Side-chain choices for a nanobody against an Acinetobacter DUF488 family protein

This site on a DUF488 family protein from Acinetobacter mixes leucines with charged side chains and exposed backbone, across a helix, a strand and neighbouring loops. A binder must cover the greasy parts without stranding polar groups away from water. Here the binder is a 118-residue nanobody.

Target sequence: MQIQIKRAYSPVTAEDGLRILVDRLWPRGIKKQDAKIDLWPKEITPSTVLRQSYHQDLIGWEEFRAKYLLELMQHPETLAELRRLGQQNNISLITAAKNTSQNHAVVLKHYLEHPEEENT

Starting nanobody: QWQLVESGGGLVQAGGSLRLSCTASGFSSSGYIRGWYRQTAGNEREWVAFIKPDGGTNYADSVKGRFTISRDNAKNTVYLQMNSLKPEDTAVYYCATYELDSVLPKSWGQGTPVTVSS

Computed backbone of the complex, before any changes:
């Protein structure tokens, strides 16, 4: 219950807790010392190929979501730790994505909150 | 090789205090997040506190206001000051050190047991 999604360009606050960047690429125009990113686990961000395929409109959202979930399934220990941290700590998943309702961070948050749905 | 050694655990009465220490060797820890976890028998390790390289701190709700994490970079050491201890604080306490690129600790200590009697 303590996992939120926050745009990289939104102001940093103390209530953010651990600020975890979930984009493969660093957000443009933000200095590292200003972003206050605590962790950048690139292994659970969408792969470069998957990100580029979606960005270039070679695949739609449903295919992107399905493939990203398959990529996440390859990192069960990392996701288990994120779940534990979010249960006892404020965690902010940081992304530069413009679409706030349909992006990979939304997929990741849902996967973290519903492990039984995503593992079937 | 990165090595972490905890010390300072023991038996203490409820309401008492302990200070745990964790000294790193084989690396300079000043640029990394340092953390404390604890584990009771039959359960997974649970997070207790982090301290960031810039001095910012985060605490689990169960210990906020009672525990304080701090660091002494000259000694390569992180501390956990535990006040107002309760029987439910009884656990083996582990320190951890993180790199930027993972949510999993790069290394763990061997643990220091803390027992809080009622």
């Amino acid at each position: 219950m303590q996992i939120q999604i926050k745009r990289a360009y939104s102001p940093v606050t103390a209530e953010d807790g651990l600020r975890i960047l979930v984009d493969r690429l660093w957000p443009r125009g933000i200095k590292k010392q200003d972003a206050k990113i605590d962790l950048w686990p690139k292994e659970i961000t969408p792969s470069t190929v998957l990100r580029q395929s979606y960005h270039q409109d070679l695949i739609g959202w449903e295919e992107f979501r399905a493939k990203y979930l398959l990529e996440l399934m390859q990192h069960p220990e990392t996701l288990a730790e994120l779940r534990r941290l979010g249960q006892q700590n404020n965690i902010s998943l940081i992304t530069a994505a413009k679409n706030t309702s349909q992006n990979h961070a939304v997929v990741l948050k849902h996967y973290l909150e519903h492990p039984e749905e995503e593992n079937t | 090789q990165w090595q972490l050694v905890e010390s300072g655990g023991g038996l203490v009465q409820a309401g008492g205090s302990l200070r745990l220490s964790c000294t790193a060797s084989g690396f300079s820890s000043s640029g990394y997040i340092r953390g404390w976890y604890r584990q009771t028998a039959g359960n997974e390790r649970e997070w207790v506190a982090f301290i960031k390289p810039d001095g910012g701190t985060n605490y689990a709700d169960s210990v906020k206001g009672r525990f304080t994490i701090s660091r002494d970079n000259a000694k390569n050491t992180v501390y956990l000051q535990m006040n107002s201890l309760k029987p439910e604080d009884t656990a083996v306490y582990y320190c951890a050190t993180y790199e930027l690129d993972s949510v999993l600790p790069k290394s763990w200590g061997q643990g220091t047991p803390v027992t809080v009697s009622s």

All structures and binding effects here are computed estimates that experiments would have to confirm. Numbering runs sequentially along each chain, following no antibody scheme. Each mutant is made from, and compared with, the incumbent, the best design so far.

1. Q: True or false: the D101->R mutant and the starting design are predicted to bind about equally?

A: False; predicted binding is far worse. In the binder's CDR3 loop, D101 only grazes target W40, P41 and K42, yet with arginine no reliable bound arrangement emerges. A longer, positive side chain may be unwelcome beside target K42.

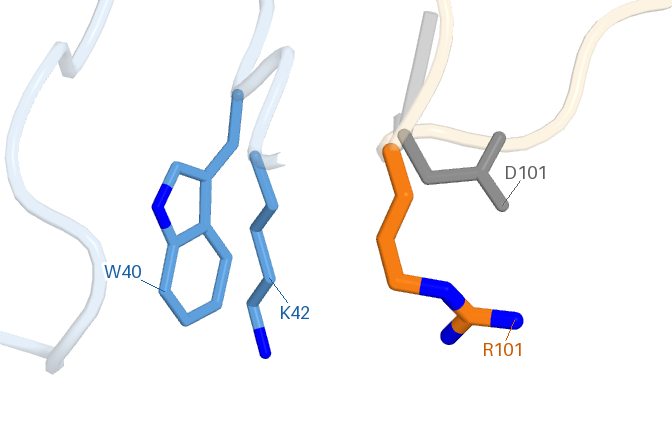
D101->R near target W40 and K42, with the old side chain gray, the new one orange and target residues blue. Only one of the repeated predictions is pictured each time, with dashes for its possible hydrogen bonds; a bond that most other predictions lack is treated as absent in the text.

2. Q: Imagine a binder differing from the incumbent only by S102->G. How would its affinity compare?

A: Its predicted affinity is lower. Serine and glycine both merely brush the target around L39, but binder I33 loses its contact with target D38. Glycine may make CDR3 too flexible.

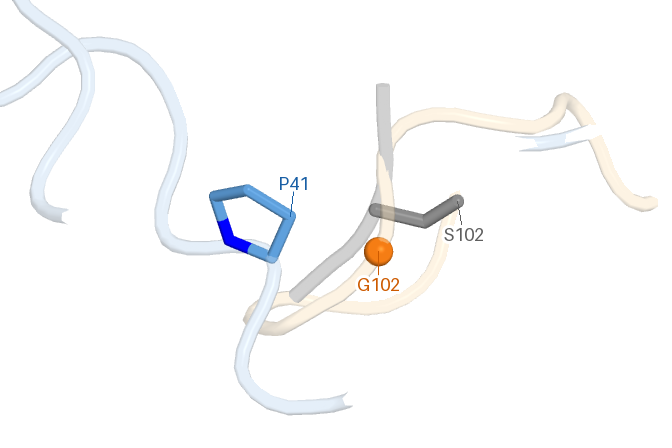
S102->G beside target P41.

3. Q: How does L104->I fare against the incumbent?

A: It is predicted to fare better, and is carried forward. Both isomers rest against E77, T78 and E81 of the target helix. Elsewhere, target L39 gains binder Y98 as a partner and loses binder I33. Isoleucine branches nearer the backbone, which may settle CDR3 differently.

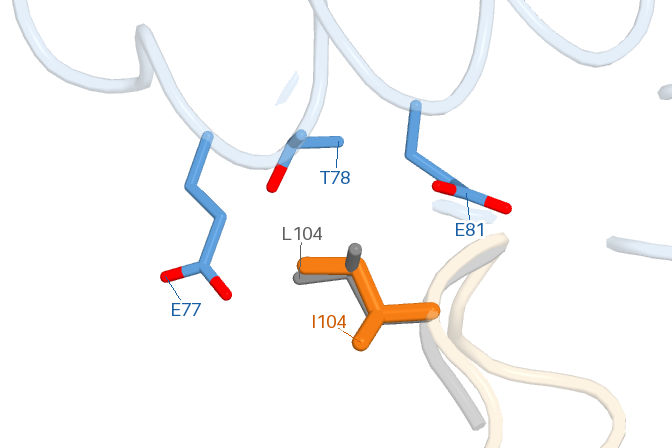
L104->I with target E77, T78 and E81.

4. Q: Is L100->A worse at binding than the incumbent?

A: Yes, it is predicted to be much worse. Binder L100 lies against target L39 and W40 and forms a backbone-to-backbone hydrogen bond with W40. Alanine retains only glancing contact, while binder I33, D54 and Y98 also lose interactions with that target loop. The larger side chain appears to help seat the binder.

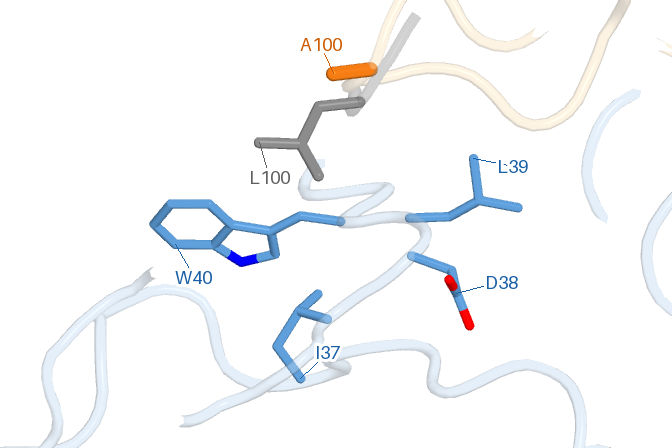
L100->A alongside target I37, D38, L39 and W40.

5. Q: Claim: V103->H and the incumbent are expected to bind about equally. True or false?

A: False; the mutant is expected to bind far worse. In CDR3, V103 nestles among target L39, P41, T78, E81 and L82. With histidine, the binder cannot be placed with confidence. A larger, polar ring probably fits poorly in this mostly nonpolar hollow.

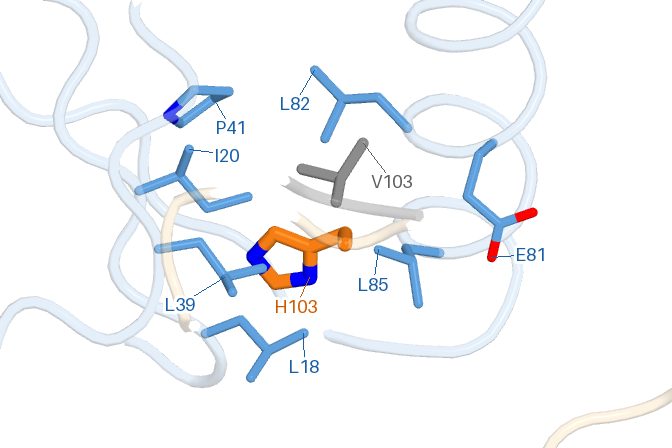
V103->H laid onto the earlier design's pose, among target residues including L39, P41, E81 and L82.

6. Q: Suppose the only change is N58->L. What happens to affinity?

A: Computed affinity rises, and this mutant becomes the incumbent. In CDR2, asparagine hardly reaches target G17 and N89, whereas leucine sits against G17 and L18. Covering the target's leucine with a nonpolar partner plausibly explains the gain.

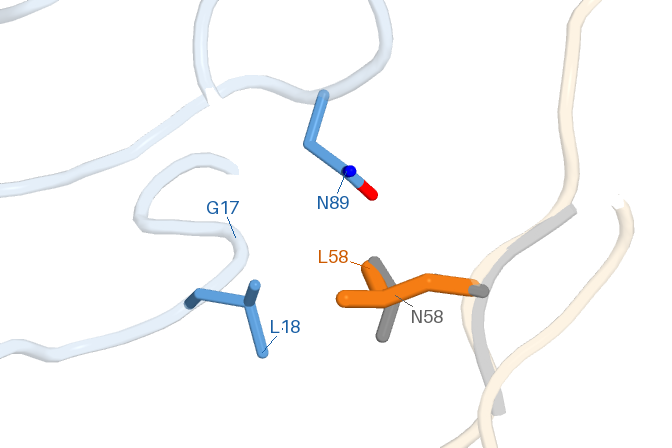
N58->L with target G17, L18 and N89.

7. Q: How does L100->G fare compared with the incumbent?

A: It is predicted to fare worse. Glycine keeps the backbone hydrogen bond to target W40 but gives up the packing against L39 and W40, and binder W47 loses a backbone hydrogen bond to target Q88. The bond to W40 apparently cannot replace a side chain's support.

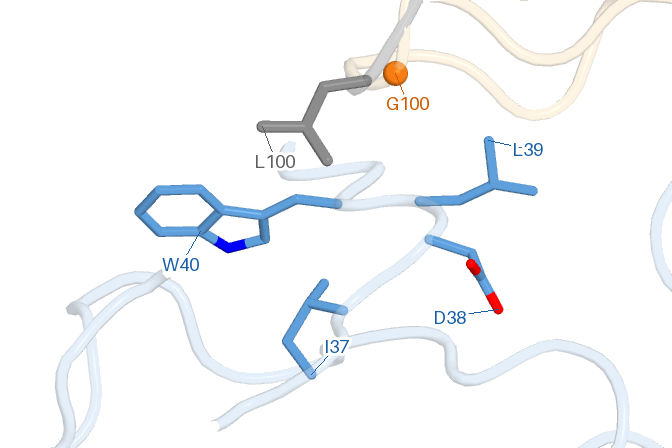
L100->G beside target I37 through W40.

8. Q: Does I33->M/K52->R bind worse than the incumbent?

A: No, modelled binding is better, and both changes are kept. In CDR1, I33 contacts only target D38, while methionine also reaches L18 and L39. In CDR2, arginine preserves lysine's salt bridge to target D38 and hydrogen bond to the G17 backbone. Binder W47 shifts its hydrogen bonding from target Q88 to L85, which binder V103 now touches too. This comparison alone cannot divide the credit.

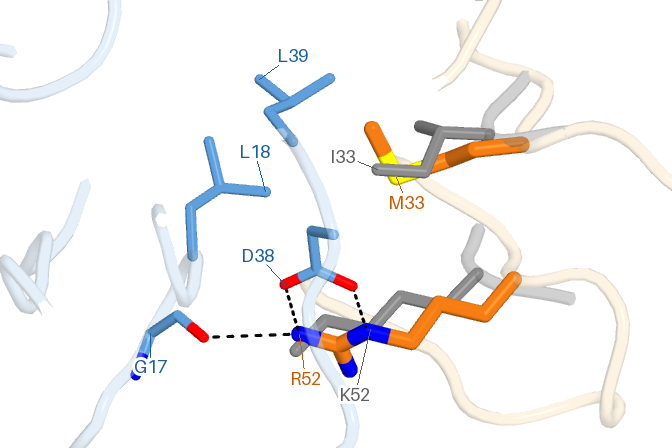
I33->M/K52->R with target G17, L18, D38 and L39.

9. Q: True or false: R52->K/S102->L roughly matches the incumbent in predicted binding?

A: False; it is predicted to bind far worse. Both positions keep their contacts, and binder L100 gains one with target I37. However, binder M33 leaves target L39, and hydrogen bonds from binder W47 and D61 to target L85 and Q88 disappear. Either change, or both, might shift the binder's seating.

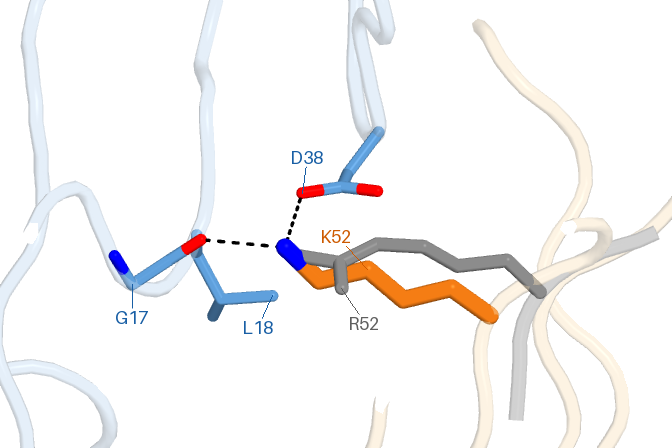
R52->K near target G17, L18 and D38.

10. Q: Imagine R52->K on its own. How would affinity compare with the incumbent's?

A: It is predicted to be lower. Lysine makes the same kinds of contact with target G17 and D38, but binder M33, D61 and V103 each lose an interaction. Arginine's broad, flat charged group may support the surrounding interface better. The previous mutant's steeper fall suggests that S102->L adds harm, at least alongside lysine.

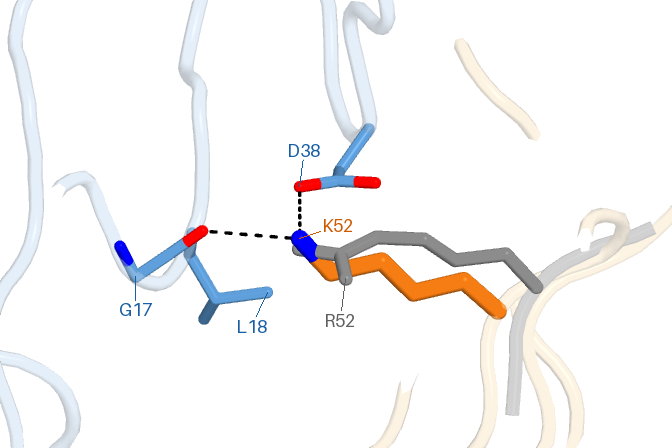
R52->K with target G17, L18 and D38.

11. Q: Briefly, how does Y98->E/D101->N fare against the incumbent?

A: It fares far worse in the prediction. In CDR3, Y98 leans on target L39, whereas glutamate finds no lasting partner; position 101 stays peripheral. Binder M33 and V103 also lose contacts with target leucines. Putting a charge where a ring covered L39 could be costly, but neither change is tested alone.

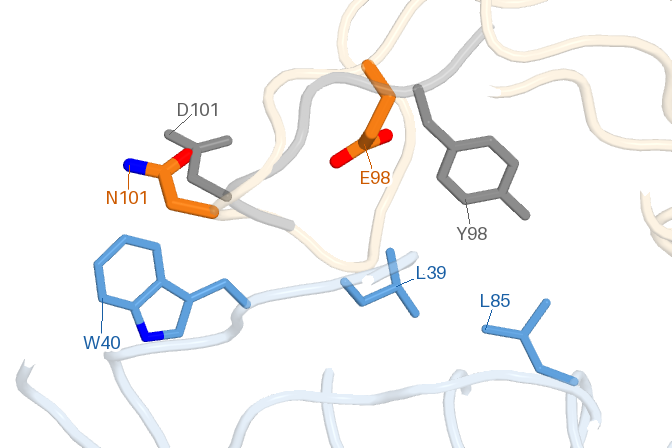
Y98->E/D101->N with target L39, W40 and L85.

12. Q: Is D54->W a worse binder than the incumbent?

A: No, it is predicted to be equivalent, and the incumbent stays. This CDR2 position trades a salt bridge with target K36 for packing against it. Binder W47 gains a hydrogen bond to target Q88 but loses hold of L85, and binder Y59 loses its bond to target N89. Gains and losses may roughly cancel.

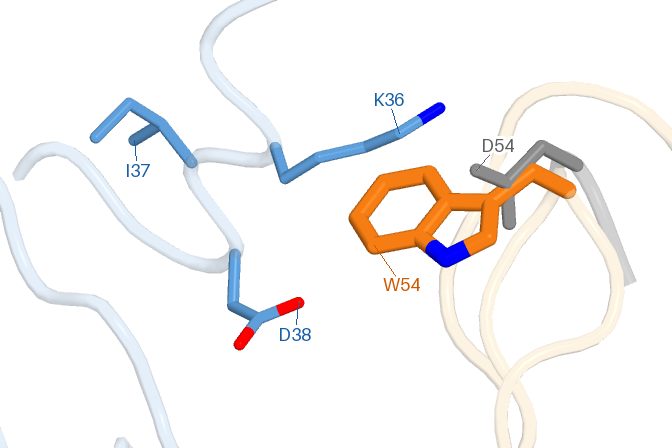
D54->W beside target K36, I37 and D38.

13. Q: Claim: D54->Y/L58->F and the incumbent have similar computed affinity. True or false?

A: False; computed affinity is lower. Tyrosine gives up the salt bridge to target K36 with no stable replacement, and phenylalanine contacts target G17 but not L18. Binder M33 also parts from target D38, and binder W47 from target L85. Either change could be responsible.

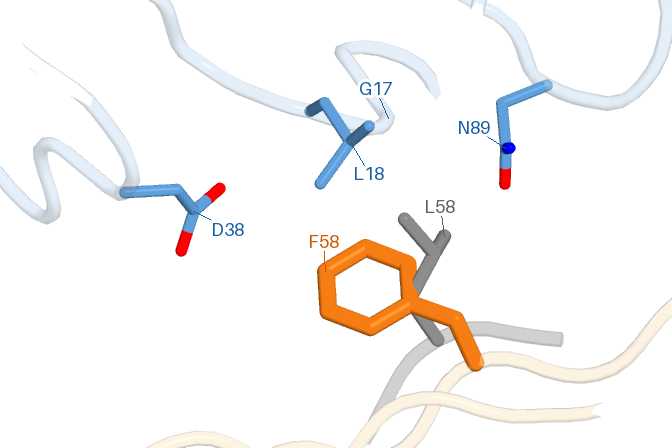
L58->F with target G17, L18, D38 and N89.

14. Q: Picture the incumbent with only Y59->D. How would its affinity compare?

A: Predicted affinity is roughly unchanged, and the change is not kept. This CDR2 residue hydrogen-bonds to target N89 through its backbone, which aspartate supplies just as tyrosine does.

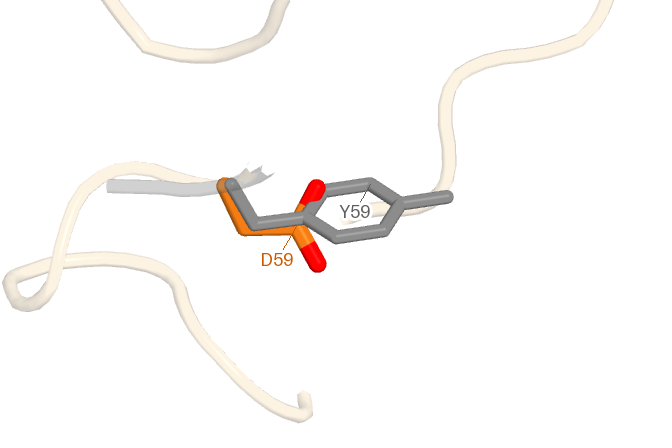
Y59->D, with no target residue close enough to draw.

15. Q: How does D54->K fare beside the incumbent?

A: It is predicted to fare about equally, so D54 remains. The salt bridge to target K36 vanishes, as does the contact between binder M33 and target D38. Since even charge reversal is tolerated, that bridge probably contributes little.

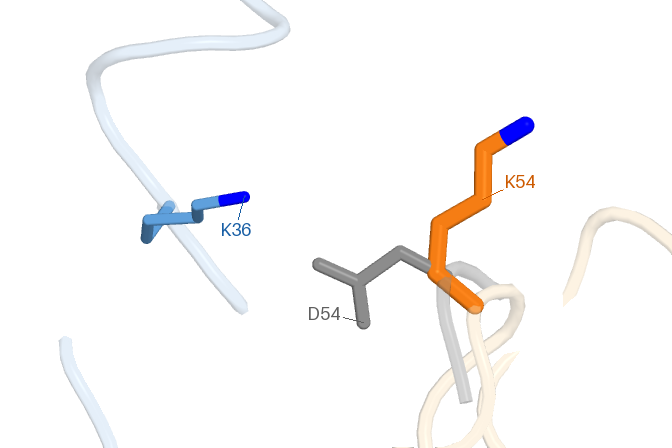
D54->K near target K36.

16. Q: Is L100->I worse at binding than the incumbent?

A: No, modelled binding is comparable, and leucine stays. Isoleucine loses the packing on target W40 but keeps the backbone bond to it and the contact with L39. Set beside alanine and glycine, this suggests that nonpolar bulk against target L39 matters more than exact shape.

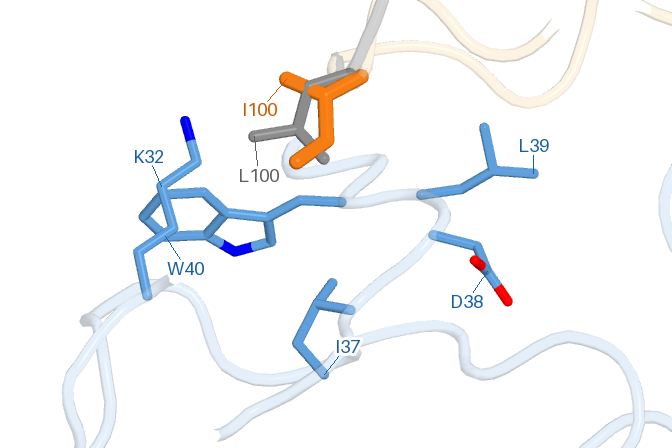
L100->I with target K32 and I37 through W40.

17. Q: True or false: L58->F alone is predicted to bind about as well as the incumbent?

A: False; predicted binding is far worse. Phenylalanine still meets target G17 and L18, but binder W47 loses its packing and hydrogen bond with target L85, and binder Y59 its bond to target N89. The ring may push these neighbours away. The contacts do not explain why the drop is milder with D54->Y present.

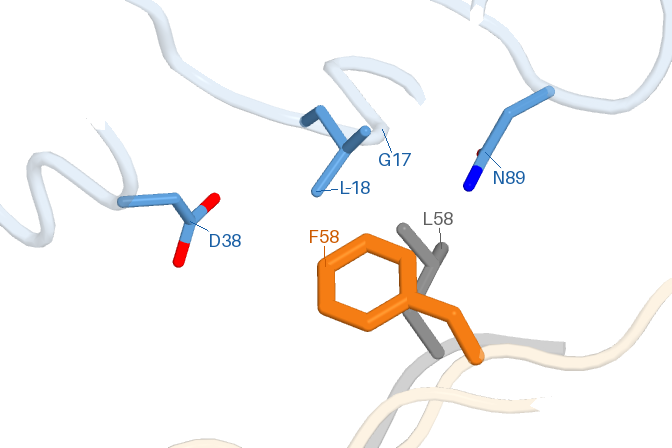
L58->F beside target G17, L18, D38 and N89.

The best design overall carries I33->M/K52->R/N58->L/L104->I. It is predicted to bind far better than the start, and its interface is modelled with confidence.

Final sequence: QWQLVESGGGLVQAGGSLRLSCTASGFSSSGYMRGWYRQTAGNEREWVAFIRPDGGTLYADSVKGRFTISRDNAKNTVYLQMNSLKPEDTAVYYCATYELDSVIPKSWGQGTPVTVSS

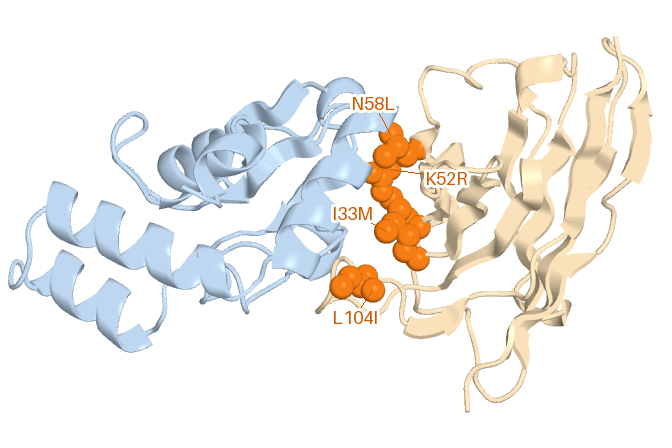
The final complex, with the target pale blue, the binder pale orange and side chains that differ from the start as orange spheres.

The predictions favor a binder that covers target L18, L39 and L85 with closely fitted nonpolar side chains. In CDR3, that means compact V103, leucine or isoleucine at 100 with its backbone bonded to target W40, and I104 against the helix. In CDR2, they favor L58 against target L18, and arginine over lysine at 52, facing target D38. Binder M33, W47, F50 and Y98 complete the leucine cover, although their individual contributions are not isolated.

Binder positions 54 and 59 tolerate the single changes tried. The predictions disfavor phenylalanine at 58, histidine at 103 and very small residues at 100. They also favor keeping D101 and S102, where every mutant tried is expected to bind worse despite how lightly these residues touch the target.